Biochemist: What are the two sequences?

Structural biologist: The target is a DUF6894 domain-containing protein from Methylobacterium sp. R2-1, or possibly one domain of it: MPRFFFHLRTPDGFDQDDVGLDLAGVECAYLEAYAAVPAISADLLREKANPYRHTLEIMDASGNLLMELPFSEVLEERRQPSPPDQRRRWHEAQAEMERTACLIADVQAEQAALRATLAETKRLLAEARKATGRT

The starting binder is an antibody Fv: VH: EVKLVESEGGLVQPGSSMKFSCTASGFSLMLNDMAWVRQVPGKGLEWVANIRRFFDPTDYLDSLKSRFIISRDNAKNILYLQMSSLKSEDTATYYCARLSTTSPDDYWGQGTTLTVSS VL: DIVMTQSQKFMSTSVGDRVSVTCKASQNIGSYLAWYQQKPGQSPKALIYSATDRASGVPDRFTGSGSGTDFTLTINNVQSEDLAYFCQQSYTGKSTFGGGTKLEIK

The predicted pose of the binder on its target:
């Protein structure tokens, strides 16, 4: 699994992630970070910090910046005024995104296993065809 | 003021289970890597487990992986250590800690003692 | 796992002396090393982080040095209350501690 680093940029500096987390892909890293922003923001507010001045930065092991998640953009997306029906649809969409992220990770793992099996099957069939000498 | 307070320890028999809690104040468990560290009386420190910030990935001392579970409740700001199938060698003082080798602000609780004896 | 070795378990010294406590890592850990002091009946207290930087409120008689695999805590002007010292690494997220070095004040 690739490793992703979740750095927190704050008004006072840069809270570096020195360890990282192994995830199936950048899509999982994004969805984990996106889902975490409201909880991080709640903790920041308890400490009398302004969440809108914070950004999660997702980097790979080579130090390439893959994504930025400004807390202001994530929180504004969740708090936009909407009719009651739209608010209900937003909650349902979030739950579906989380389920989809788990399914994507599972499917990617199963696809990798299937590709390995198919490659071995193709190799064995090629060997059999050479043994029969058919053109 | 930063403070870590472990729950009361105890005396238990081998094979029993025990759960420690650690209440954090003055900082957020969500934002920090947290650990449990133990010390047999008169001996050195032994890292037991940690839980990573944000997403709660966990790591354990290999010999304890099947018996110990670290977890946390970010809303209550409480860190937990669930211990099962306890053995006499688990007798130690257990510390809740915020550990980092790159930060000036490491904090330790006062410790709580587990005694596993027949 | 990364093994941290403090080769001297006990060191005899006197008040006012200079003492060097050593710690060796089984692999390169850069500067991801901390030093702790522990007094009898107390929890450990951080002295040094990032191998060389003193933690808040730590006197300048404590000095950390080294990087990679070899690290040293130098204690100048040893006091009667200086007792046990541990190194700790967190390079891989699985923290491990050295076995500790206890000062015996004569």
């Amino acid at each position: 699994m690739p490793r992703f680093f979740f750095h927190l940029r704050t008004p006072d500096g840069f809270d570096q992630d020195d360890v990282g987390l192994d995830l199936a892909g950048v899509e999982c890293a994004y969805l984990e970070a996106y889902a975490a922003v409201p909880a991080i923001s709640a903790d920041l507010l308890r400490e009398k910090a302004n969440p809108y001045r914070h950004t999660l930065e997702i980097m790979d092991a080579s130090g390439n910046l893959l994504m930025e998640l400004p807390f202001s953009e994530v929180l504004e997306e969740r708090r936009q005024p909407s009719p009651p029906d739209q608010r209900r649809r937003w909650h349902e969409a979030q739950a579906e995104m989380e389920r989809t992220a788990c399914l994507i990770a599972d499917v990617q793992a199963e696809q990798a296993a299937l590709r390995a099996t198919l490659a071995e099957t193709k190799r064995l069939l090629a060997e059999a065809r050479k043994a029969t000498g058919r053109t | 003021e930063v403070k870590l307070v472990e729950s009361e320890g105890g005396l238990v028999q081998p094979g029993s289970s025990m759960k420690f809690s650690c209440t954090a104040s003055g900082f957020s468990l969500m934002l920090n890597d947290m650990a449990w560290v133990r010390q047999v009386p008169g001996k050195g420190l032994e890292w037991v487990a940690n839980i990573r910030r944000f997403f709660d990935p966990t790591d354990y001392l290999d010999s304890l992986k099947s018996r110990f579970i670290i977890s946390r409740d970010n809303a209550k700001n409480i860190l937990y250590l669930q211990m099962s199938s306890l053995k006499s060698e688990d007798t130690a003082t257990y510390y809740c800690a915020r550990l980092s080798t790159t930060s000036p602000d490491d904090y330790w609780g006062q410790g709580t003692t587990l005694t596993v004896s027949s | 796992d990364i093994v941290m070795t403090q080769s001297q378990k006990f060191m005899s010294t006197s008040v006012g002396d200079r003492v060097s406590v050593t710690c060796k890592a089984s692999q390169n850990i850069g500067s991801y090393l901390a030093w702790y002091q522990q007094k009898p009946g107390q929890s450990p207290k951080a002295l040094i982080y990032s191998a060389t930087d003193r933690a808040s409120g730590v006197p300048d008689r404590f000095t950390g040095s080294g990087s990679g695999t070899d690290f040293t805590l130098t204690i100048n002007n040893v006091q009667s209350e200086d007792l046990a010292y541990f190194c700790q690494q967190s390079y891989t997220g699985k923290s491990t501690f050295g076995g500790g070095t206890k000062l015996e004040i004569k």

Biochemist: Where does the antibody sit?

Structural biologist: Residues prefixed H: or L: belong to its heavy or light chain, unprefixed ones belong to the target, and numbering runs sequentially along each chain. The structures are computed, and every verdict on binding comes from a prediction of the interface, with nothing measured.

The site combines a helical face running from E32 to E47, strand residues such as F6 and D15, and a loop containing D17, D18, V19, G20 and L21. In CDR-H1, H:S28 hydrogen-bonds to D43, while H:M30 rests against A39, I40 and D43. In CDR-H2, H:R52 forms a salt bridge with D17 and H:R53 with D15. H:F54 meets I40, H:F55 lies among F6, L21, E32, A33 and A36, and H:P57 touches L21. From the light chain, L:Y32 leans on D18.

Biochemist: What does H:T102I do in CDR-H3?

Structural biologist: It is predicted to weaken binding relative to the start. The threonine only grazes D18, and with isoleucine the complex cannot be modelled reliably, so the new contacts are unknown. Losing a hydroxyl beside a carboxylate may be unfavorable, but that is an inference. The threonine stays.

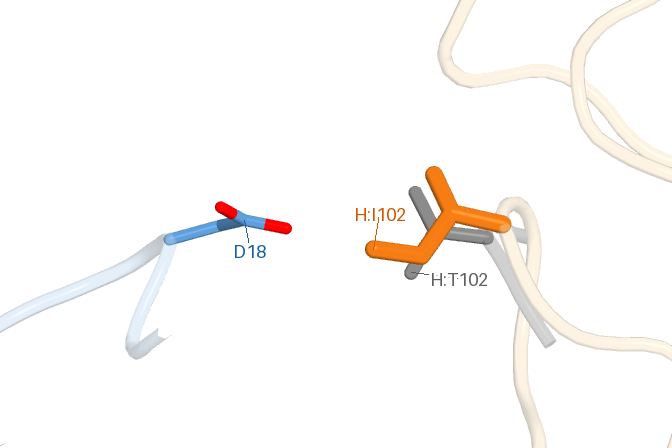
H:T102I is shown near D18, with the mutant laid onto the earlier design's pose, the old side chain gray, the new one orange and target residues blue. Here and below, any dashes link polar atoms that lie close in one sampled model; the discussion ignores those that don't recur across predictions.

Biochemist: And H:S103R, next along that loop?

Structural biologist: The modelled interface improves. Serine has no consistent contact with the target, whereas arginine forms a salt bridge with D15. Its neighbor H:T102 also settles against D18 and hydrogen-bonds to it. A long, positively charged side chain seems well suited to this acidic stretch. This mutant becomes the best design so far.

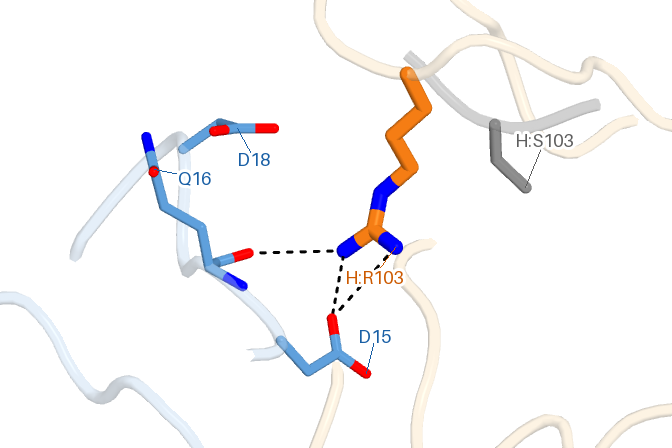
H:S103R is shown with the target's D15, Q16 and D18.

Biochemist: How does L:S95W fare in CDR-L3?

Structural biologist: It is expected to be a weaker binder than the best design so far. The serine makes no lasting contact, and tryptophan merely brushes V19. Elsewhere, H:R52 loses its salt bridge with D17, and H:D33 comes close to the similarly charged D18. Those changes probably outweigh new hydrogen bonds from H:S100 to D18 and from the H:S28 backbone to E47. The serine is kept.

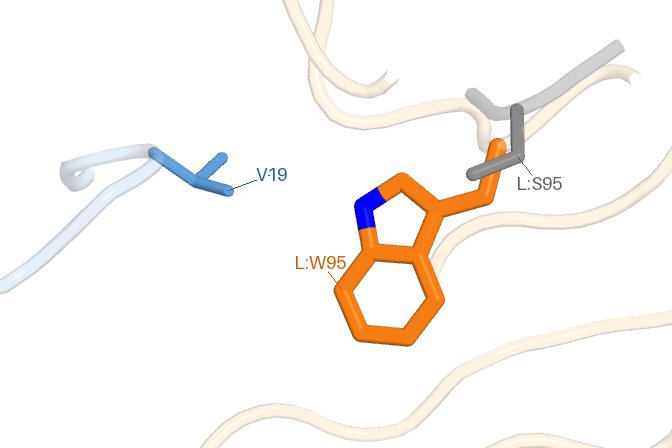
L:S95W is shown with the target's V19.

Biochemist: What about H:P57T in CDR-H2?

Structural biologist: The predicted effect is strongly positive. Both proline and threonine lie against L21. The backbone of L:T92 gains a hydrogen bond to R3, and H:F55 loses contact with A33, but these shifts hardly explain so large a gain. Removing proline's backbone constraint may let the loop fit better. The best design so far now carries H:S103R + H:P57T.

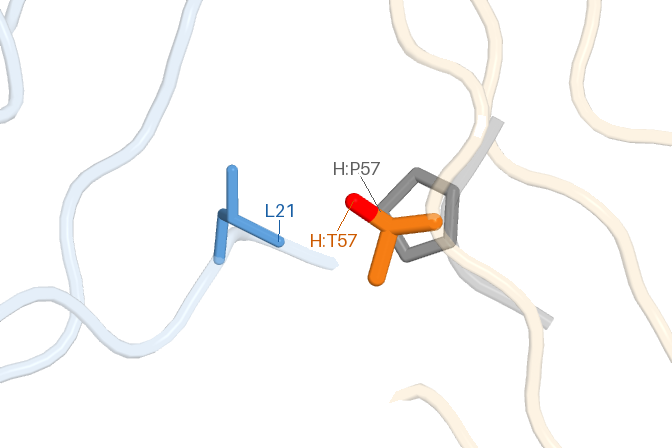
H:P57T is shown with the target's L21.

Biochemist: What happens with H:M30R in CDR-H1?

Structural biologist: Predicted binding is essentially unchanged. Methionine covers A39, I40 and D43. Arginine keeps A39 and D43, adding a hydrogen bond to the A39 backbone and a salt bridge with D43, but it leaves I40 and approaches the positive R46. H:S28 and H:L31 pack more closely against the helix, while H:T102 loses its hydrogen bond to D18. Gains and costs appear to cancel, and methionine stays.

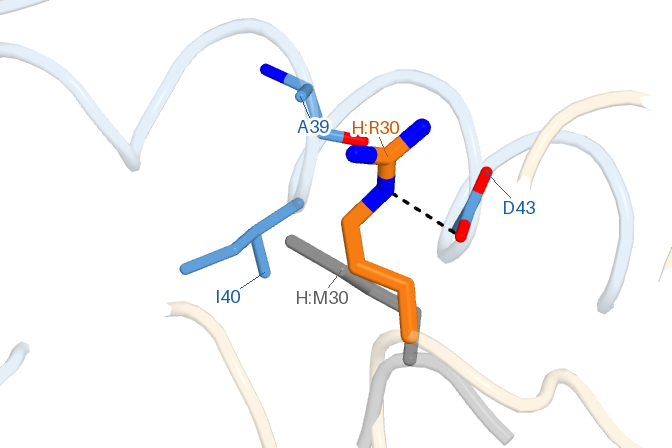
H:M30R is shown with the target's A39, I40 and D43.

Biochemist: Back in CDR-H2, what does H:F54V do?

Structural biologist: The modelled interface deteriorates sharply. In the best design so far, the phenylalanine nestles against L8, I40 and L56, a hydrophobic patch spanning strands and helix. With valine, the prediction gives no trustworthy arrangement of the complex. Valine is hydrophobic too, but is probably too short to fill that space. The replacement is dropped.

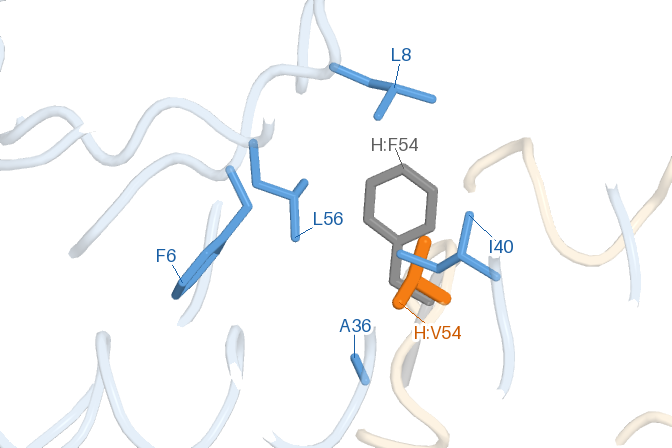
H:F54V is shown with the target's F6, L8, A36, I40 and L56.

Biochemist: And H:S28H in CDR-H1?

Structural biologist: That replacement is predicted to impair binding. Serine hydrogen-bonds to D43, and histidine preserves the bond while also pressing against D43 and E47. The contacts do not explain the decline, and they show that touching more of the target need not help. The serine remains.

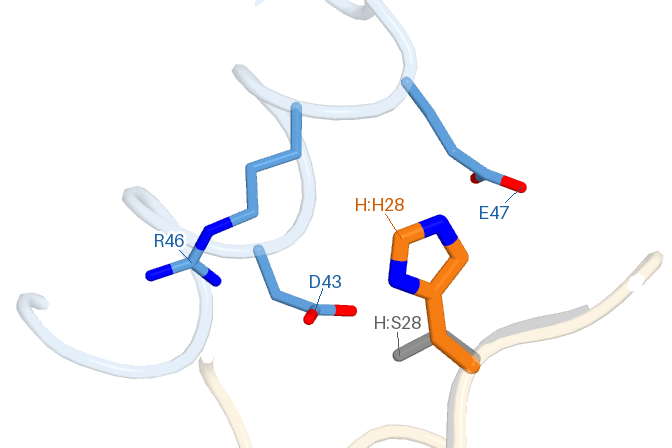
H:S28H is shown with the target's D43, R46 and E47.

Biochemist: How does L:S90F compare, in CDR-L3?

Structural biologist: The predicted effect is neutral. Serine makes only glancing contact with D18, while phenylalanine lies against V19, a reasonable hydrophobic partner. Meanwhile the bond between the L:T92 backbone and R3 disappears. The added packing brings no net benefit, so it is not carried forward.

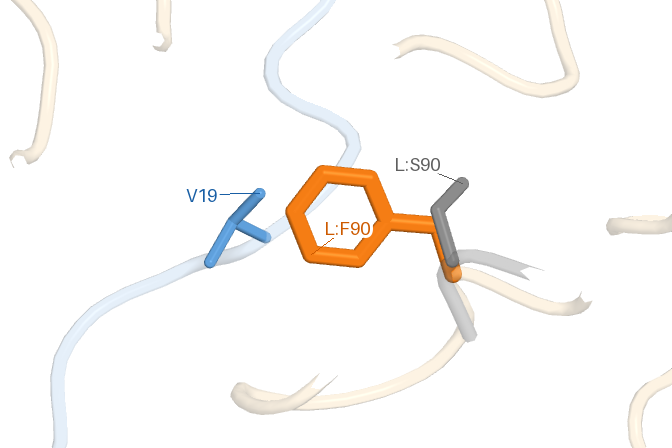
L:S90F is shown with the target's V19.

Biochemist: What comes of H:L31R in CDR-H1?

Structural biologist: It is expected to bind about as well as the best design so far. Leucine lightly touches D15, I40, D43 and L44, whereas arginine forms salt bridges with D43 and E47. The backbone bond to R3 passes from L:T92 to L:Y91, and H:D33 no longer crowds D17. This all sounds favorable, but charge pairs on a helix surface may barely repay the cost of displacing water. Leucine is retained.

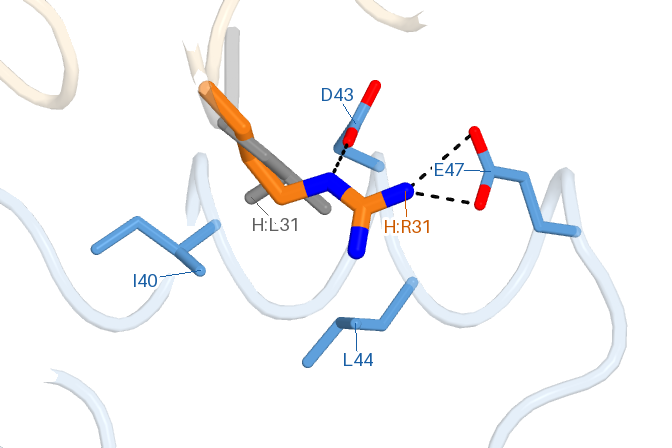
H:L31R is shown with the target's I40, D43, L44 and E47.

Biochemist: What about H:R103W in CDR-H3?

Structural biologist: The predicted effect is negative. Arginine's salt bridge with D15 is lost, tryptophan finds no stable contact in its place, and L:T92 lets go of R3. Since both serine and tryptophan fall short of arginine, the position seems to reward a charge that can reach D15, with bulk alone being insufficient. Arginine stays.

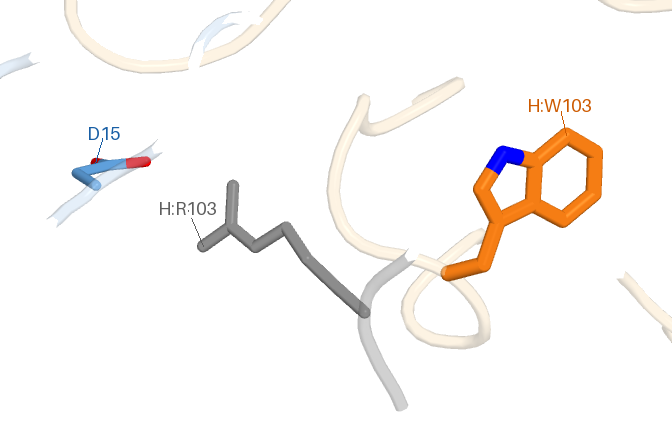
H:R103W is shown with the target's D15.

Biochemist: How does H:F54G turn out in CDR-H2?

Structural biologist: This mutant is expected to be a much weaker binder. The ring's packing against L8, I40 and L56 gives way to faint contact with A36 and I40. Glycine has no side chain to cover the patch and may also loosen the loop. As with valine, the likely problem is unfilled hydrophobic space, and phenylalanine is kept.

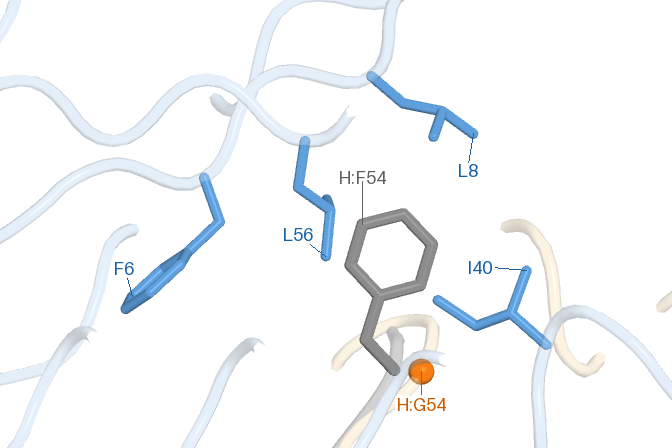
H:F54G is shown with the target's F6, L8, I40 and L56.

Biochemist: And next door, H:F55M?

Structural biologist: It is predicted to weaken binding. Phenylalanine here sits among F6, L21, E32 and A36, where strand, loop and helix meet. Methionine holds on to F6 and E32 but loses L21 and A36. A slender, flexible chain apparently covers less of this surface than a flat ring does. The replacement is not kept.

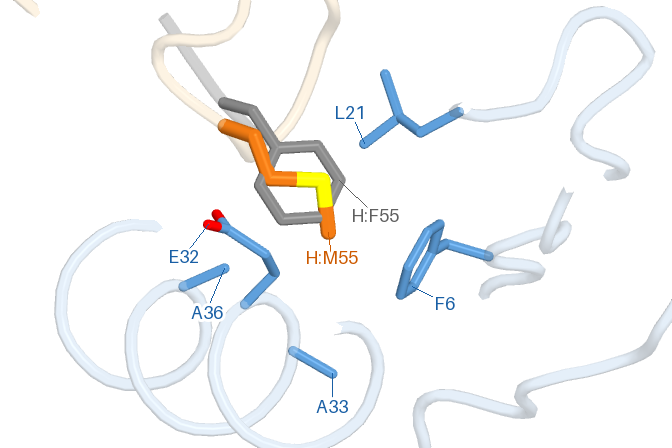
H:F55M is shown with the target's F6, L21, E32, A33 and A36.

Biochemist: What does H:F55L give?

Structural biologist: The predicted effect is strongly negative. Of phenylalanine's partners, leucine retains only E32, giving up the hydrophobic F6, L21 and A36. A new hydrogen bond from H:R103 to the Q16 backbone does not compensate. Leucine's shorter, branched shape may explain why it misses F6, which methionine still reaches. Phenylalanine remains.

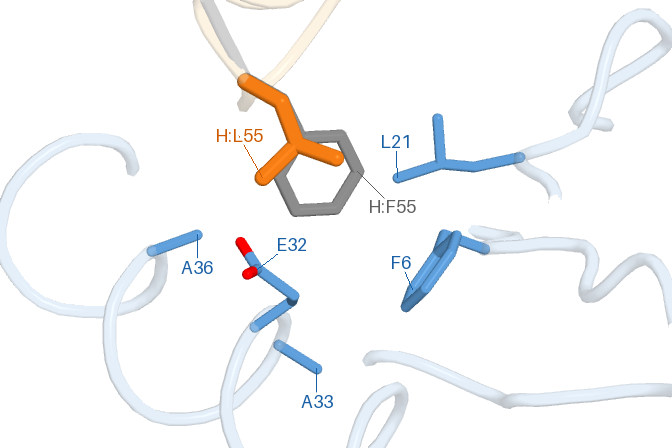
H:F55L is shown with the target's F6, L21, E32, A33 and A36.

Biochemist: What about H:F54W?

Structural biologist: The modelled interface deteriorates, though less than with valine or glycine. Tryptophan keeps phenylalanine's contacts with L8, I40 and L56 and adds F6. H:S28 and H:L31 gain packing along the helix, but H:R53 stops resting against D17 and H:T102 loses its hydrogen bond to D18. The larger ring may shift the antibody at the expense of the acidic loop. It is not adopted.

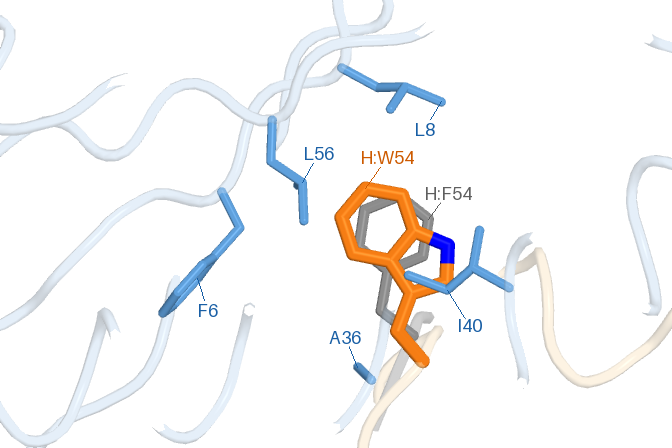
H:F54W is shown with the target's F6, L8, A36, I40 and L56.

Biochemist: In CDR-L1, how does L:Y32P fare?

Structural biologist: Predicted binding holds steady. In the best design so far, the tyrosine only skims Q16 and D18. Proline makes no persistent contact, and H:R103 picks up a hydrogen bond to the Q16 backbone. The tyrosine seems to contribute little, but replacing it gains nothing, so it stays.

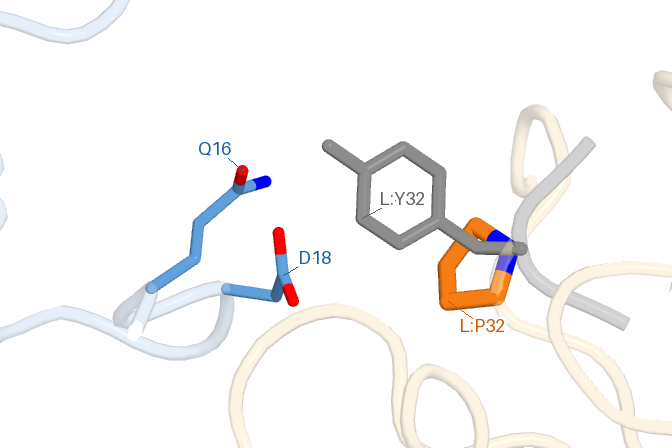
L:Y32P is shown with the target's Q16 and D18.

Biochemist: And H:S100L in CDR-H3?

Structural biologist: The modelled interface is neither better nor worse. Serine's slight contact with D18 goes, and leucine does not engage the target. H:T101 now rests against D18 and hydrogen-bonds to it, the H:T102 backbone bonds to it too, and L:T92 loses its bond to R3. The loop appears to have alternative ways of meeting D18. Serine is retained.

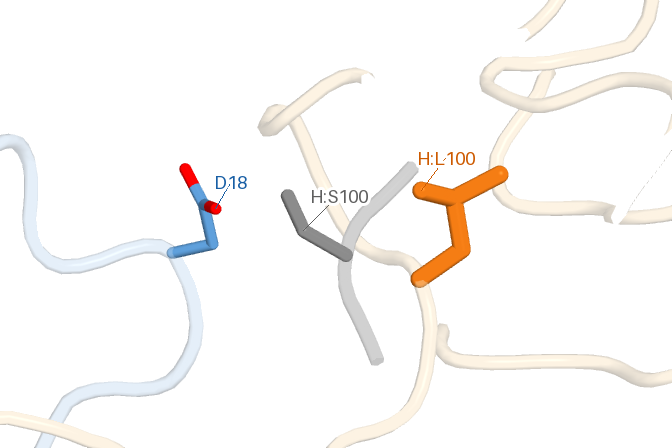
H:S100L is shown with the target's D18.

Biochemist: What is the effect of H:F55Y in CDR-H2?

Structural biologist: It is predicted to impair binding severely. Tyrosine keeps the contacts with F6, E32 and A36 but loses L21, while H:R103 gains a hydrogen bond to the Q16 backbone. That modest change hardly accounts for the size of the drop. Perhaps the added hydroxyl is crowded, or buried without a partner. Phenylalanine stays.

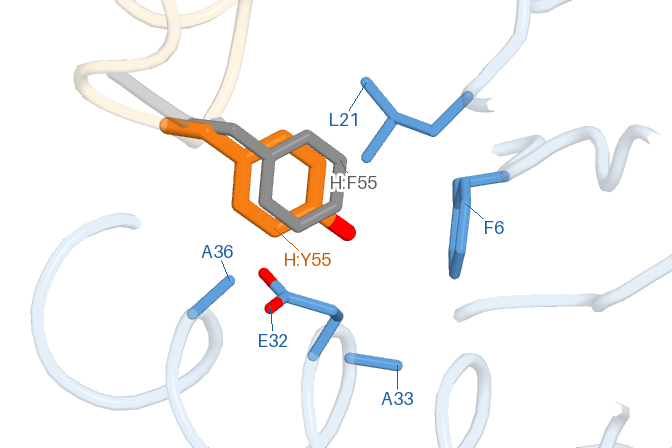
H:F55Y is shown with the target's F6, L21, E32, A33 and A36.

Biochemist: Which design is the best overall?

Structural biologist: The one carrying H:S103R + H:P57T. Its interface is modelled with confidence, and it is expected to be a much stronger binder than the start. Its sequence is: VH: EVKLVESEGGLVQPGSSMKFSCTASGFSLMLNDMAWVRQVPGKGLEWVANIRRFFDTTDYLDSLKSRFIISRDNAKNILYLQMSSLKSEDTATYYCARLSTTRPDDYWGQGTTLTVSS VL: DIVMTQSQKFMSTSVGDRVSVTCKASQNIGSYLAWYQQKPGQSPKALIYSATDRASGVPDRFTGSGSGTDFTLTINNVQSEDLAYFCQQSYTGKSTFGGGTKLEIK

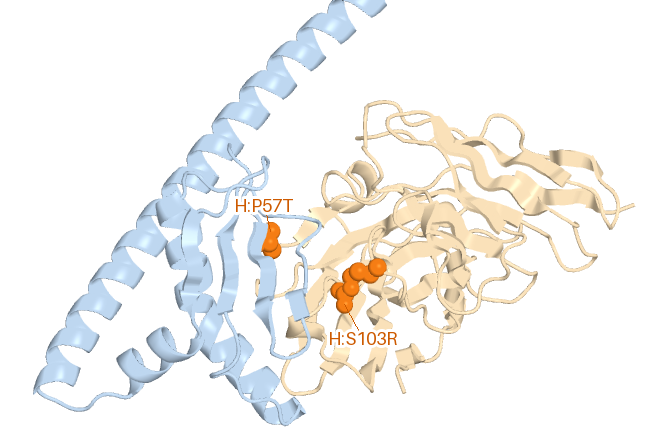
The whole final complex is shown with the target pale blue, the binder pale orange and the side chains of H:S103R + H:P57T as orange spheres.

Biochemist: So what does this target want from a binder?

Structural biologist: The predictions favor a hydrophobic center with positive charges beside it, supplied mainly by the heavy chain. CDR-H2 needs phenylalanine at H:54, against L8, I40 and L56, and at H:55, against F6, L21, E32 and A36. Threonine is strongly preferred to proline at H:57, beside L21, though the reason is uncertain.

Along the acidic stretch, arginine is favored at H:103, joining H:R53 at D15, while H:R52 pairs with D17. Those CDR-H2 arginines are never replaced, so their value is inferred from their contacts. Small hydroxyl-bearing side chains fare better than the alternatives tried at H:102, by D18, and H:28, by D43.

The predictions argue against shrinking either phenylalanine, enlarging H:54 to tryptophan, adding a hydroxyl at H:55, or placing tryptophan at H:103 or L:95. Positions H:30, H:31, H:100, L:32 and L:90 tolerate the replacements tried without gaining from them. Extra salt bridges to D43 and E47 on the helix bring no predicted advantage, whereas the arginine that reaches D15 does.